Q: The target is the paired amphipathic helix from Cordyceps militaris.

Target sequence: MEKQLAEETPGPGFDPAALNGPLSFVLDVQKRLESQPETYQSFLASFQEYQKALASPDASKDKHLAALRTKVVSLLQDHPDLSKEFEQYFAPNK

Starting minibinder: MSKADYLLILFQQLSFMDNVVNNKEGSPEDREKAIKILKDIIKKAKKYRDDPEAYKSLKKLFKLLFDILKHIKDERFQKELKEIEKEVED

Predicted structure:
């Protein structure tokens, strides 16, 4: 049961130095959407919806991840450099 | 862990903290969980103090989540939050 959305640091193989890139990305999104707070809240909500969808025992991770990616790219449509950077996190060779 | 995994975990933590603030300042259970998350980050930062990049990233993560929780108006919670901040300075 996954009602503890952020209870601990991630599991085995976690390398905190690897957070530097993602943290920089998040801070960039936060800054760019500073004048669009409703868009930023929708951006955060999309990740929460993803986590809730994965709480189901029969959840399809690939389907819900694809839905998340589509939503985020749409929310960042006025910031194509940010949407491109977001998609690079999910590229097969990275 | 993939780069995508790190990003998703970060946003999970951000979304949780933002919800705690925006949903009636969270339940006592949610506030306790938020404090636990901050303490876990401090514990991991102390483990990695000899690794400059890991230490730097954990301190950034702590500050990002801590700044969100500063918006909770409950005085008892803010006292506990301030005590946690002192632990980071050690």
């Amino acid at each position: 049961m996954e009602k503890q959305l952020a209870e601990e640091t991630p599991g085995p193989g976690f390398d905190p130095a690897a957070l530097n890139g993602p943290l920089s990305f998040v801070l960039d999104v936060q800054k760019r959407l500073e004048s669009q707070p409703e868009t930023y809240q929708s951006f955060l909500a999309s990740f929460q919806e993803y986590q809730k969808a994965l709480a189901s025992p029969d959840a399809s991770k690939d389907k819900h991840l694809a839905a998340l990616r589509t939503k985020v790219v749409s929310l960042l449509q006025d910031h194509p450099d940010l949407s491109k950077e977001f998609e690079q996190y999910f590229a097969p060779n990275k | 862990m993939s780069k995508a995994d790190y990003l998703l975990i970060l946003f999970q933590q951000l979304s949780f903290m933002d919800n705690v603030v925006n949903n009636k300042e969270g339940s006592p259970e949610d506030r306790e969980k938020a404090i636990k998350i901050l303490k876990d980050i401090i514990k991991k930062a102390k483990k990695y103090r000899d690794d400059p990049e890991a230490y730097k990233s954990l301190k950034k993560l702590f500050k990002l989540l801590f700044d969100i929780l500063k918006h909770i108006k409950d005085e008892r919670f803010q006292k506990e939050l301030k005590e946690i901040e002192k632990e980071v300075e050690d």

A: All structures and binding effects described here come from computer prediction, not from experiments.

Q: The starting design is the first template. Does Gln12Glu, in its first helix, make it a weaker binder?

A: No, predicted binding is about unchanged. Glutamine and glutamate are similar in size, and both rest against target Gln51, so the added charge seems to matter little. The template keeps Gln12.

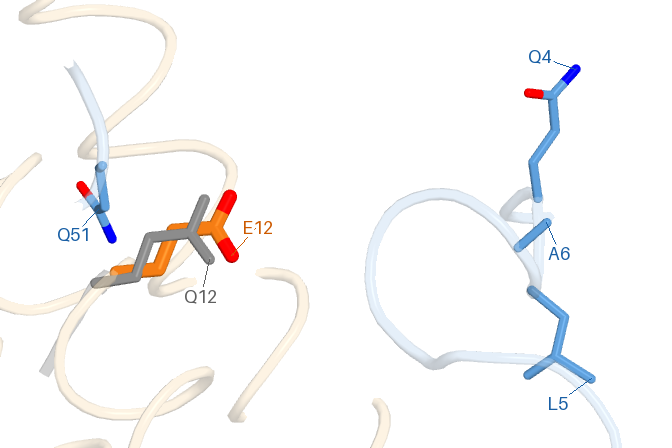
Gln12Glu near target Gln51, with the old side chain in gray, the new one in orange and target residues in blue. Dashes in these pictures mark polar contacts in a single prediction; the text counts only contacts that most of the models share.

Q: Tell me whether Glu53Asp, Lys60Arg and Asp90Ser together leave binding better or worse.

A: Better, by prediction, and all three enter the template. In the third helix, Lys60 only leans on target Leu23. Arg60 keeps that contact and adds hydrogen bonds to target Ser24 and to the backbone and side chain of target Asn20. Asp53 loses glutamate's side-chain bond to that asparagine but keeps the backbone one, while position 90 has no lasting contact either way. Arginine's several hydrogen-bond donors offer a plausible explanation, though no substitution is tested alone.

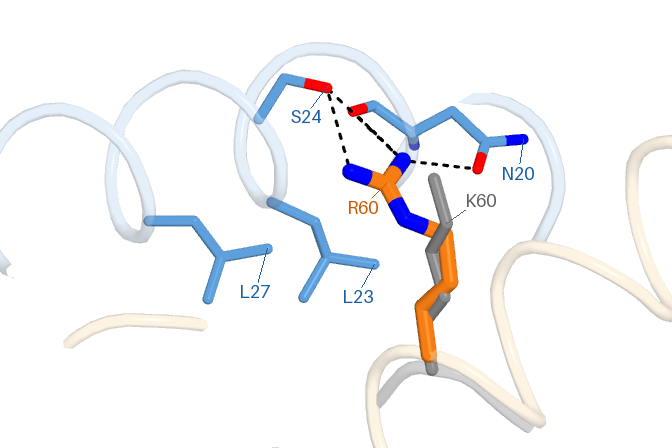
Lys60Arg with target Asn20, Leu23 and Ser24.

Q: True or false: Tyr6Leu, Phe11Trp and Ser57Arg would cost the binder some of its binding.

A: True, the predicted loss is large, and the template stands. In the first helix, Tyr6 hydrogen-bonds to the backbone of target Gly13 and Asp15 and lies against target Phe14. Leucine has no hydroxyl and loses all three contacts. The bulkier Trp11 reaches target Leu68, Val72 and Phe86 and bonds to the backbone of target Phe43, but leaves target Phe25, Val26 and Leu44. Arg57 touches target Asn20 but gives up serine's bond to the backbone of target Pro16. The binder also shifts position, and any of these changes could contribute.

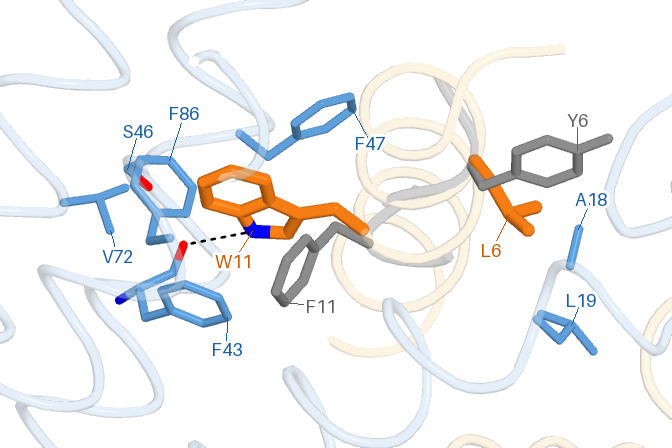
Phe11Trp and Tyr6Leu among target Ala18, Leu19, Phe43, Phe47, Val72 and Phe86.

Q: Does Leu10Ile weaken binding?

A: No, the modelled binding stays about level. This first-helix position sits against target Pro22, Leu23 and Val26, and isoleucine keeps them while adding target Leu19. Neighboring binder residues gain some contacts and lose others. The nonpolar patch appears to accept either shape, and Leu10 stays.

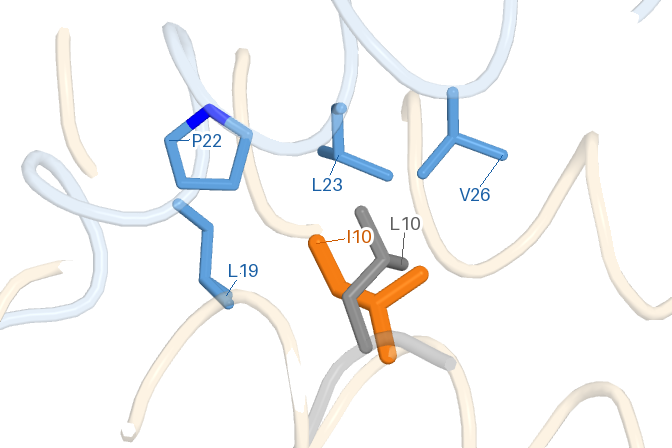
Leu10Ile against target Leu19, Pro22, Leu23 and Val26.

Q: Is binding better or worse with Ala4Leu?

A: Better, as computed, so Leu4 joins the template. Near the start of the first helix, alanine reaches only target Phe90, whereas leucine also meets target Leu65 and Tyr89. The longer side chain probably buries hydrophobic surface that a methyl group leaves uncovered, outweighing the contacts that binder Leu7 and Phe11 lose with target Phe25.

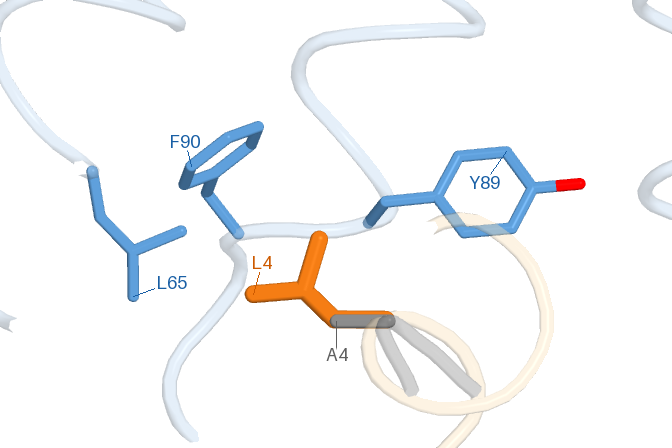
Ala4Leu with target Leu65, Tyr89 and Phe90.

Q: True or false: Lys43Arg would cost some binding.

A: False, binding is predicted to hold about steady. Neither residue at this second-helix position makes a persistent contact with the target, and the positive charge is conserved. Lys43 remains.

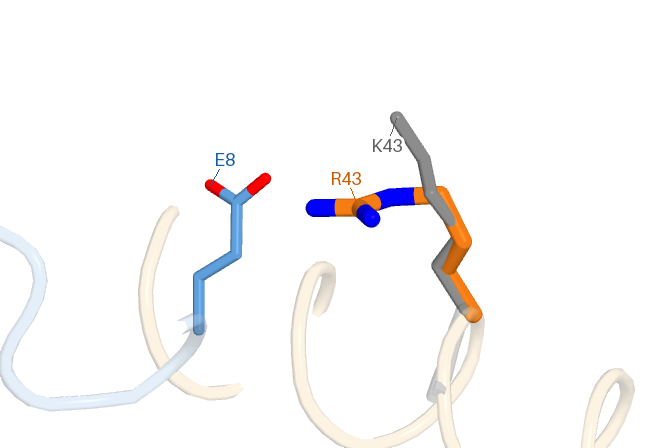
Lys43Arg with target Glu8.

Q: Does Lys47Arg, a turn further along that helix, make a weaker binder?

A: No, expected binding is much the same. Again, neither side chain engages the target. Binder Ser57 picks up a contact with target Asn20, with no evident benefit, and the template keeps Lys47.

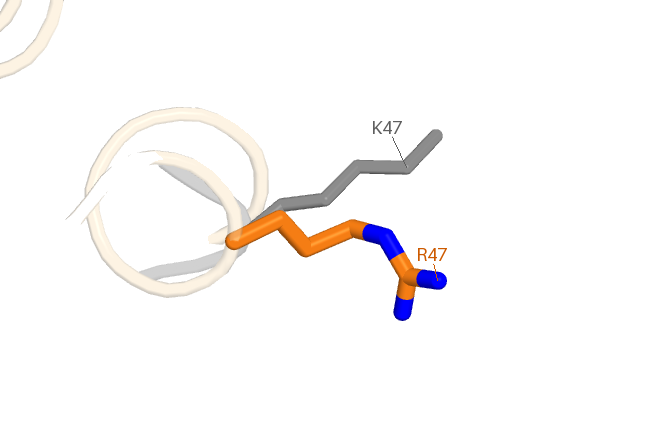
Lys47Arg, with no target residue near enough to be drawn.

Q: Tell me whether Phe11Met leaves binding better or worse than the template's.

A: Better in the prediction, and Met11 is carried forward. Phe11, midway along the first helix, sits among target Val26, Phe43, Leu44 and Phe47. Methionine keeps all but Leu44 and adds nothing, so the contacts alone do not explain the gain. A slim, flexible side chain may settle into this hydrophobic pocket more easily than a rigid ring.

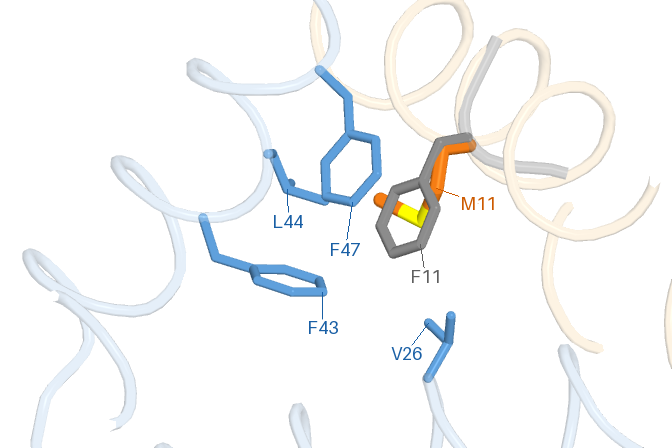
Phe11Met among target Val26, Phe43, Leu44 and Phe47.

Q: True or false: Tyr48Asp would give up some binding.

A: False, modelled binding is roughly retained. Tyr48, in the second helix, rests on target Pro16, which the short aspartate only grazes. Meanwhile, binder Lys44 gains a contact with that proline, and binder Ser57 adds hydrogen bonds to the backbone of target Ala17 and Asn20, perhaps compensating. The template keeps Tyr48.

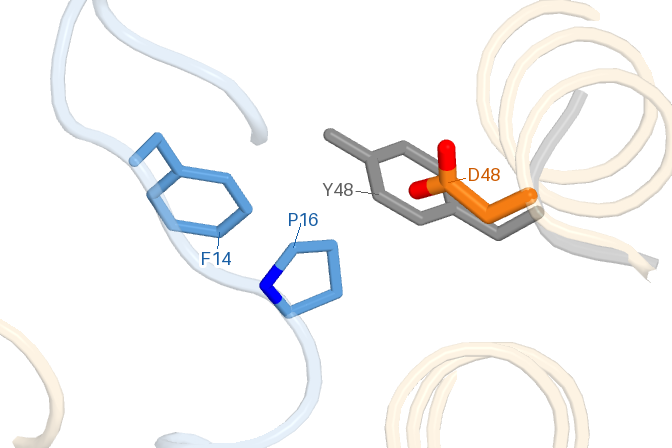
Tyr48Asp near target Phe14 and Pro16.

Q: Does Tyr48Trp, at the same position, weaken binding?

A: No, computed binding again changes little. The larger ring stays on target Pro16 and extends to Pro10 in a target loop. Since both a small acid and a large aromatic are tolerated, this position probably contributes little. Tyr48 stays.

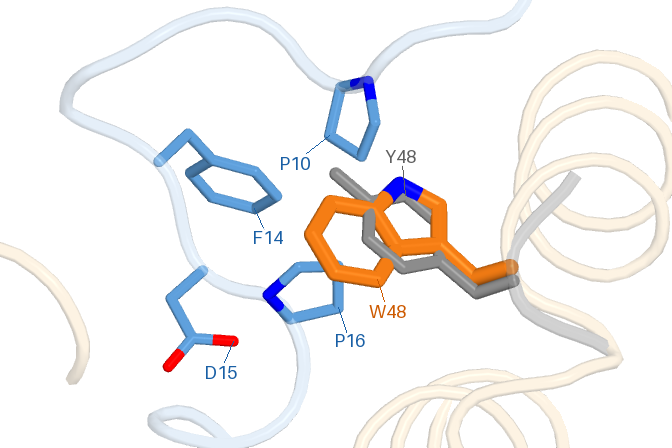
Tyr48Trp with target Pro10, Phe14, Asp15 and Pro16.

Q: Do Leu7Ile, Leu8Lys and Gln13Arg, all in the first helix, leave binding better or worse?

A: Far worse, the prediction says, and none is adopted. Ile7 keeps leucine's contacts with target Pro22, Phe86 and Tyr89 and adds target Phe25. Leu8 lies against target Phe47 and Tyr50, while lysine hydrogen-bonds to the tyrosine and loses the phenylalanine. Arg13 trades glutamine's contact with target Leu5 for a salt bridge to target Glu8. Putting a charge on an aromatic patch is a likely cost, but this step cannot single it out. The new polar bonds do not rescue the combination.

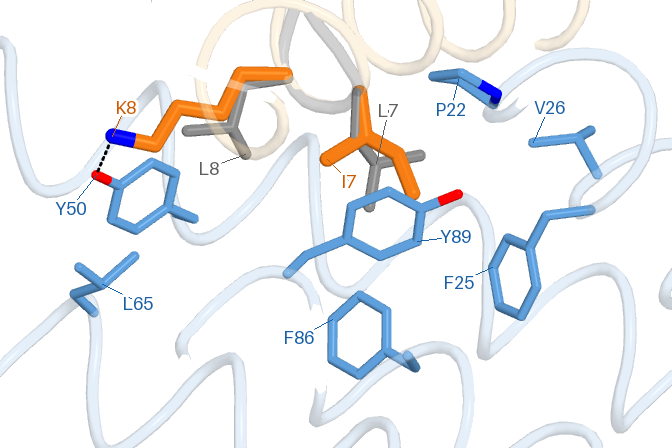
Leu7Ile and Leu8Lys with target Pro22, Phe25, Tyr50, Phe86 and Tyr89.

Q: True or false: Asn22Thr would cost some binding.

A: False, expected binding is about equal. At the far end of the first helix, Asn22 just brushes target Gln41, and threonine makes no regular contact. There seems to be little to lose, and Asn22 remains.

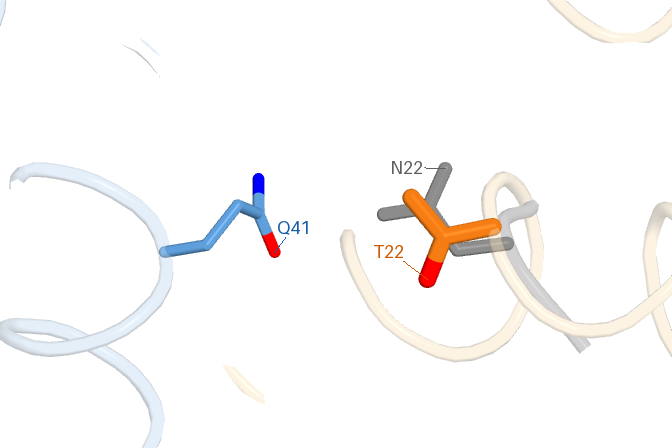
Asn22Thr near target Gln41.

Q: Do Leu14Trp, Ile37Trp and Asp40Glu make this a weaker binder?

A: Yes, far weaker as modelled, so the template is unchanged. Leu14, in the first helix, touches target Leu44. Tryptophan keeps that, adds target Val26 and Gln30, and hydrogen-bonds to target Tyr40. In the second helix, Trp37 reaches target Leu5 and Glu7 where isoleucine had no stable contact, and position 40 stays out of contact. However, binder Ser15 loses its hydrogen bond to the backbone of target Leu44. The added bulk may disturb how the first helix sits, though the substitutions cannot be judged separately.

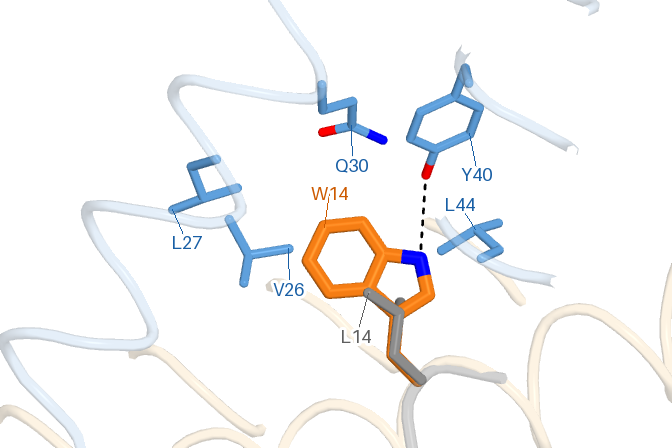
Leu14Trp with target Val26, Gln30, Tyr40 and Leu44.

Q: Tell me whether Asp53Trp leaves binding better or worse.

A: Neither, predicted binding looks about equal. Both residues hydrogen-bond to target Asn20 through their own backbone, which probably explains why such different side chains are interchangeable. The template keeps Asp53.

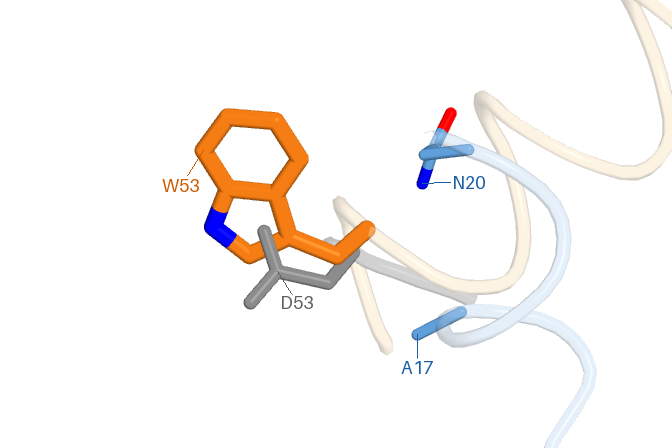
Asp53Trp near target Ala17 and Asn20.

Q: True or false: Met1Leu, Leu7Ile and Asp18Arg would cost some binding.

A: True, computed binding drops, and all three are left behind. At the binder's tip, Leu1 touches target Phe14 as methionine does. Ile7 again adds target Phe25, and Arg18 rests on target Leu44 as aspartate does. Binder Asp40 also comes close to target Glu7, where like charges may repel, but the contacts give no clear cause. Both combinations containing Ile7 fare poorly, and branching next to the backbone suits helices less well, yet it is never tested alone.

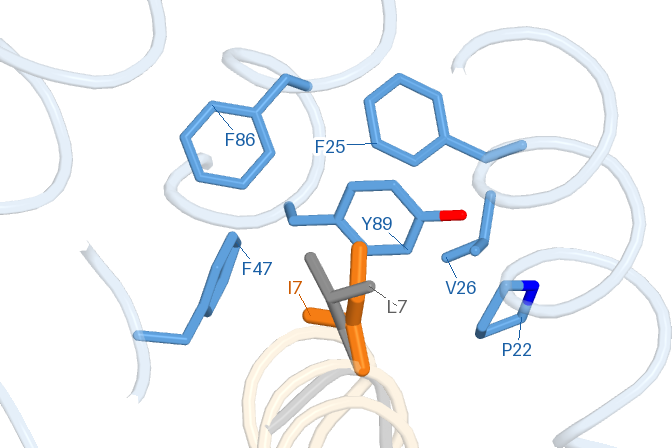
Leu7Ile among target Pro22, Phe25, Phe86 and Tyr89.

Q: Does Asp18Glu weaken binding?

A: No, it is predicted to stay about the same. Glutamate keeps the negative charge and the contact with target Leu44, and its extra length finds no new partner. Asp18 stays.

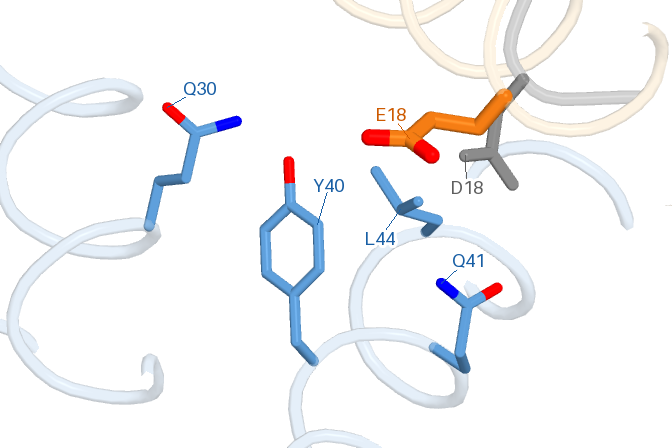
Asp18Glu near target Gln30, Tyr40, Gln41 and Leu44.

Q: Which design is best overall?

A: The template carrying Ala4Leu, Phe11Met, Glu53Asp, Lys60Arg and Asp90Ser. It is predicted to bind far better than the starting design, and its interface is modelled with confidence.

Final sequence: MSKLDYLLILMQQLSFMDNVVNNKEGSPEDREKAIKILKDIIKKAKKYRDDPDAYKSLKRLFKLLFDILKHIKDERFQKELKEIEKEVES

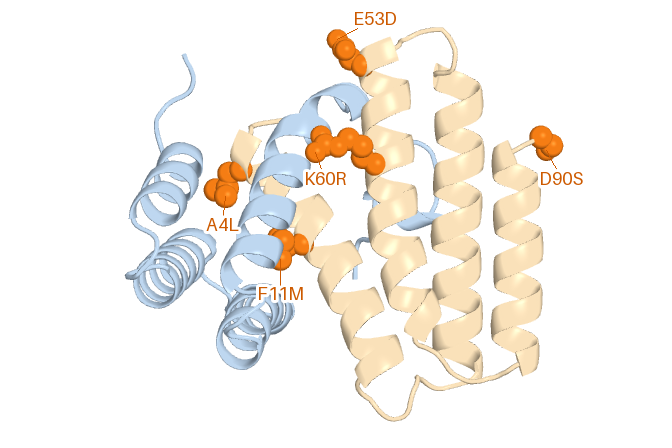
The final complex, with the target in pale blue, the binder in pale orange and side chains that differ from the start as orange spheres.

Q: What does this target want from a binder?

A: The predictions favor a first helix with a hydrophobic face of medium-sized side chains. Binder Leu4 covers target Leu65, Tyr89 and Phe90, and flexible Met11 fits among target Val26, Phe43 and Phe47. Those two have the most direct support. Binder Leu7, Leu8, Leu14 and either leucine or isoleucine at position 10 complete the face.

Hydrogen bonds flank it in the model. Binder Tyr6 and Ser15 hold the target backbone, and binder Asn19 bonds to target Gln48. From the third helix, Ser57 bonds to the backbone of target Pro16, and Arg60 engages target Asn20 and Ser24. Binder positions 48 and 53 tolerate very different side chains, while modest changes at 12, 18, 22, 43 and 47 make little difference.

The predictions argue against tryptophan at binder positions 11, 14 or 37, a charge at 8, isoleucine at 7, and giving up the backbone bonds made by Tyr6 and Ser57, although each warning comes from combined substitutions. They favor a close fit that preserves existing hydrogen bonds over simply adding bulk or contacts.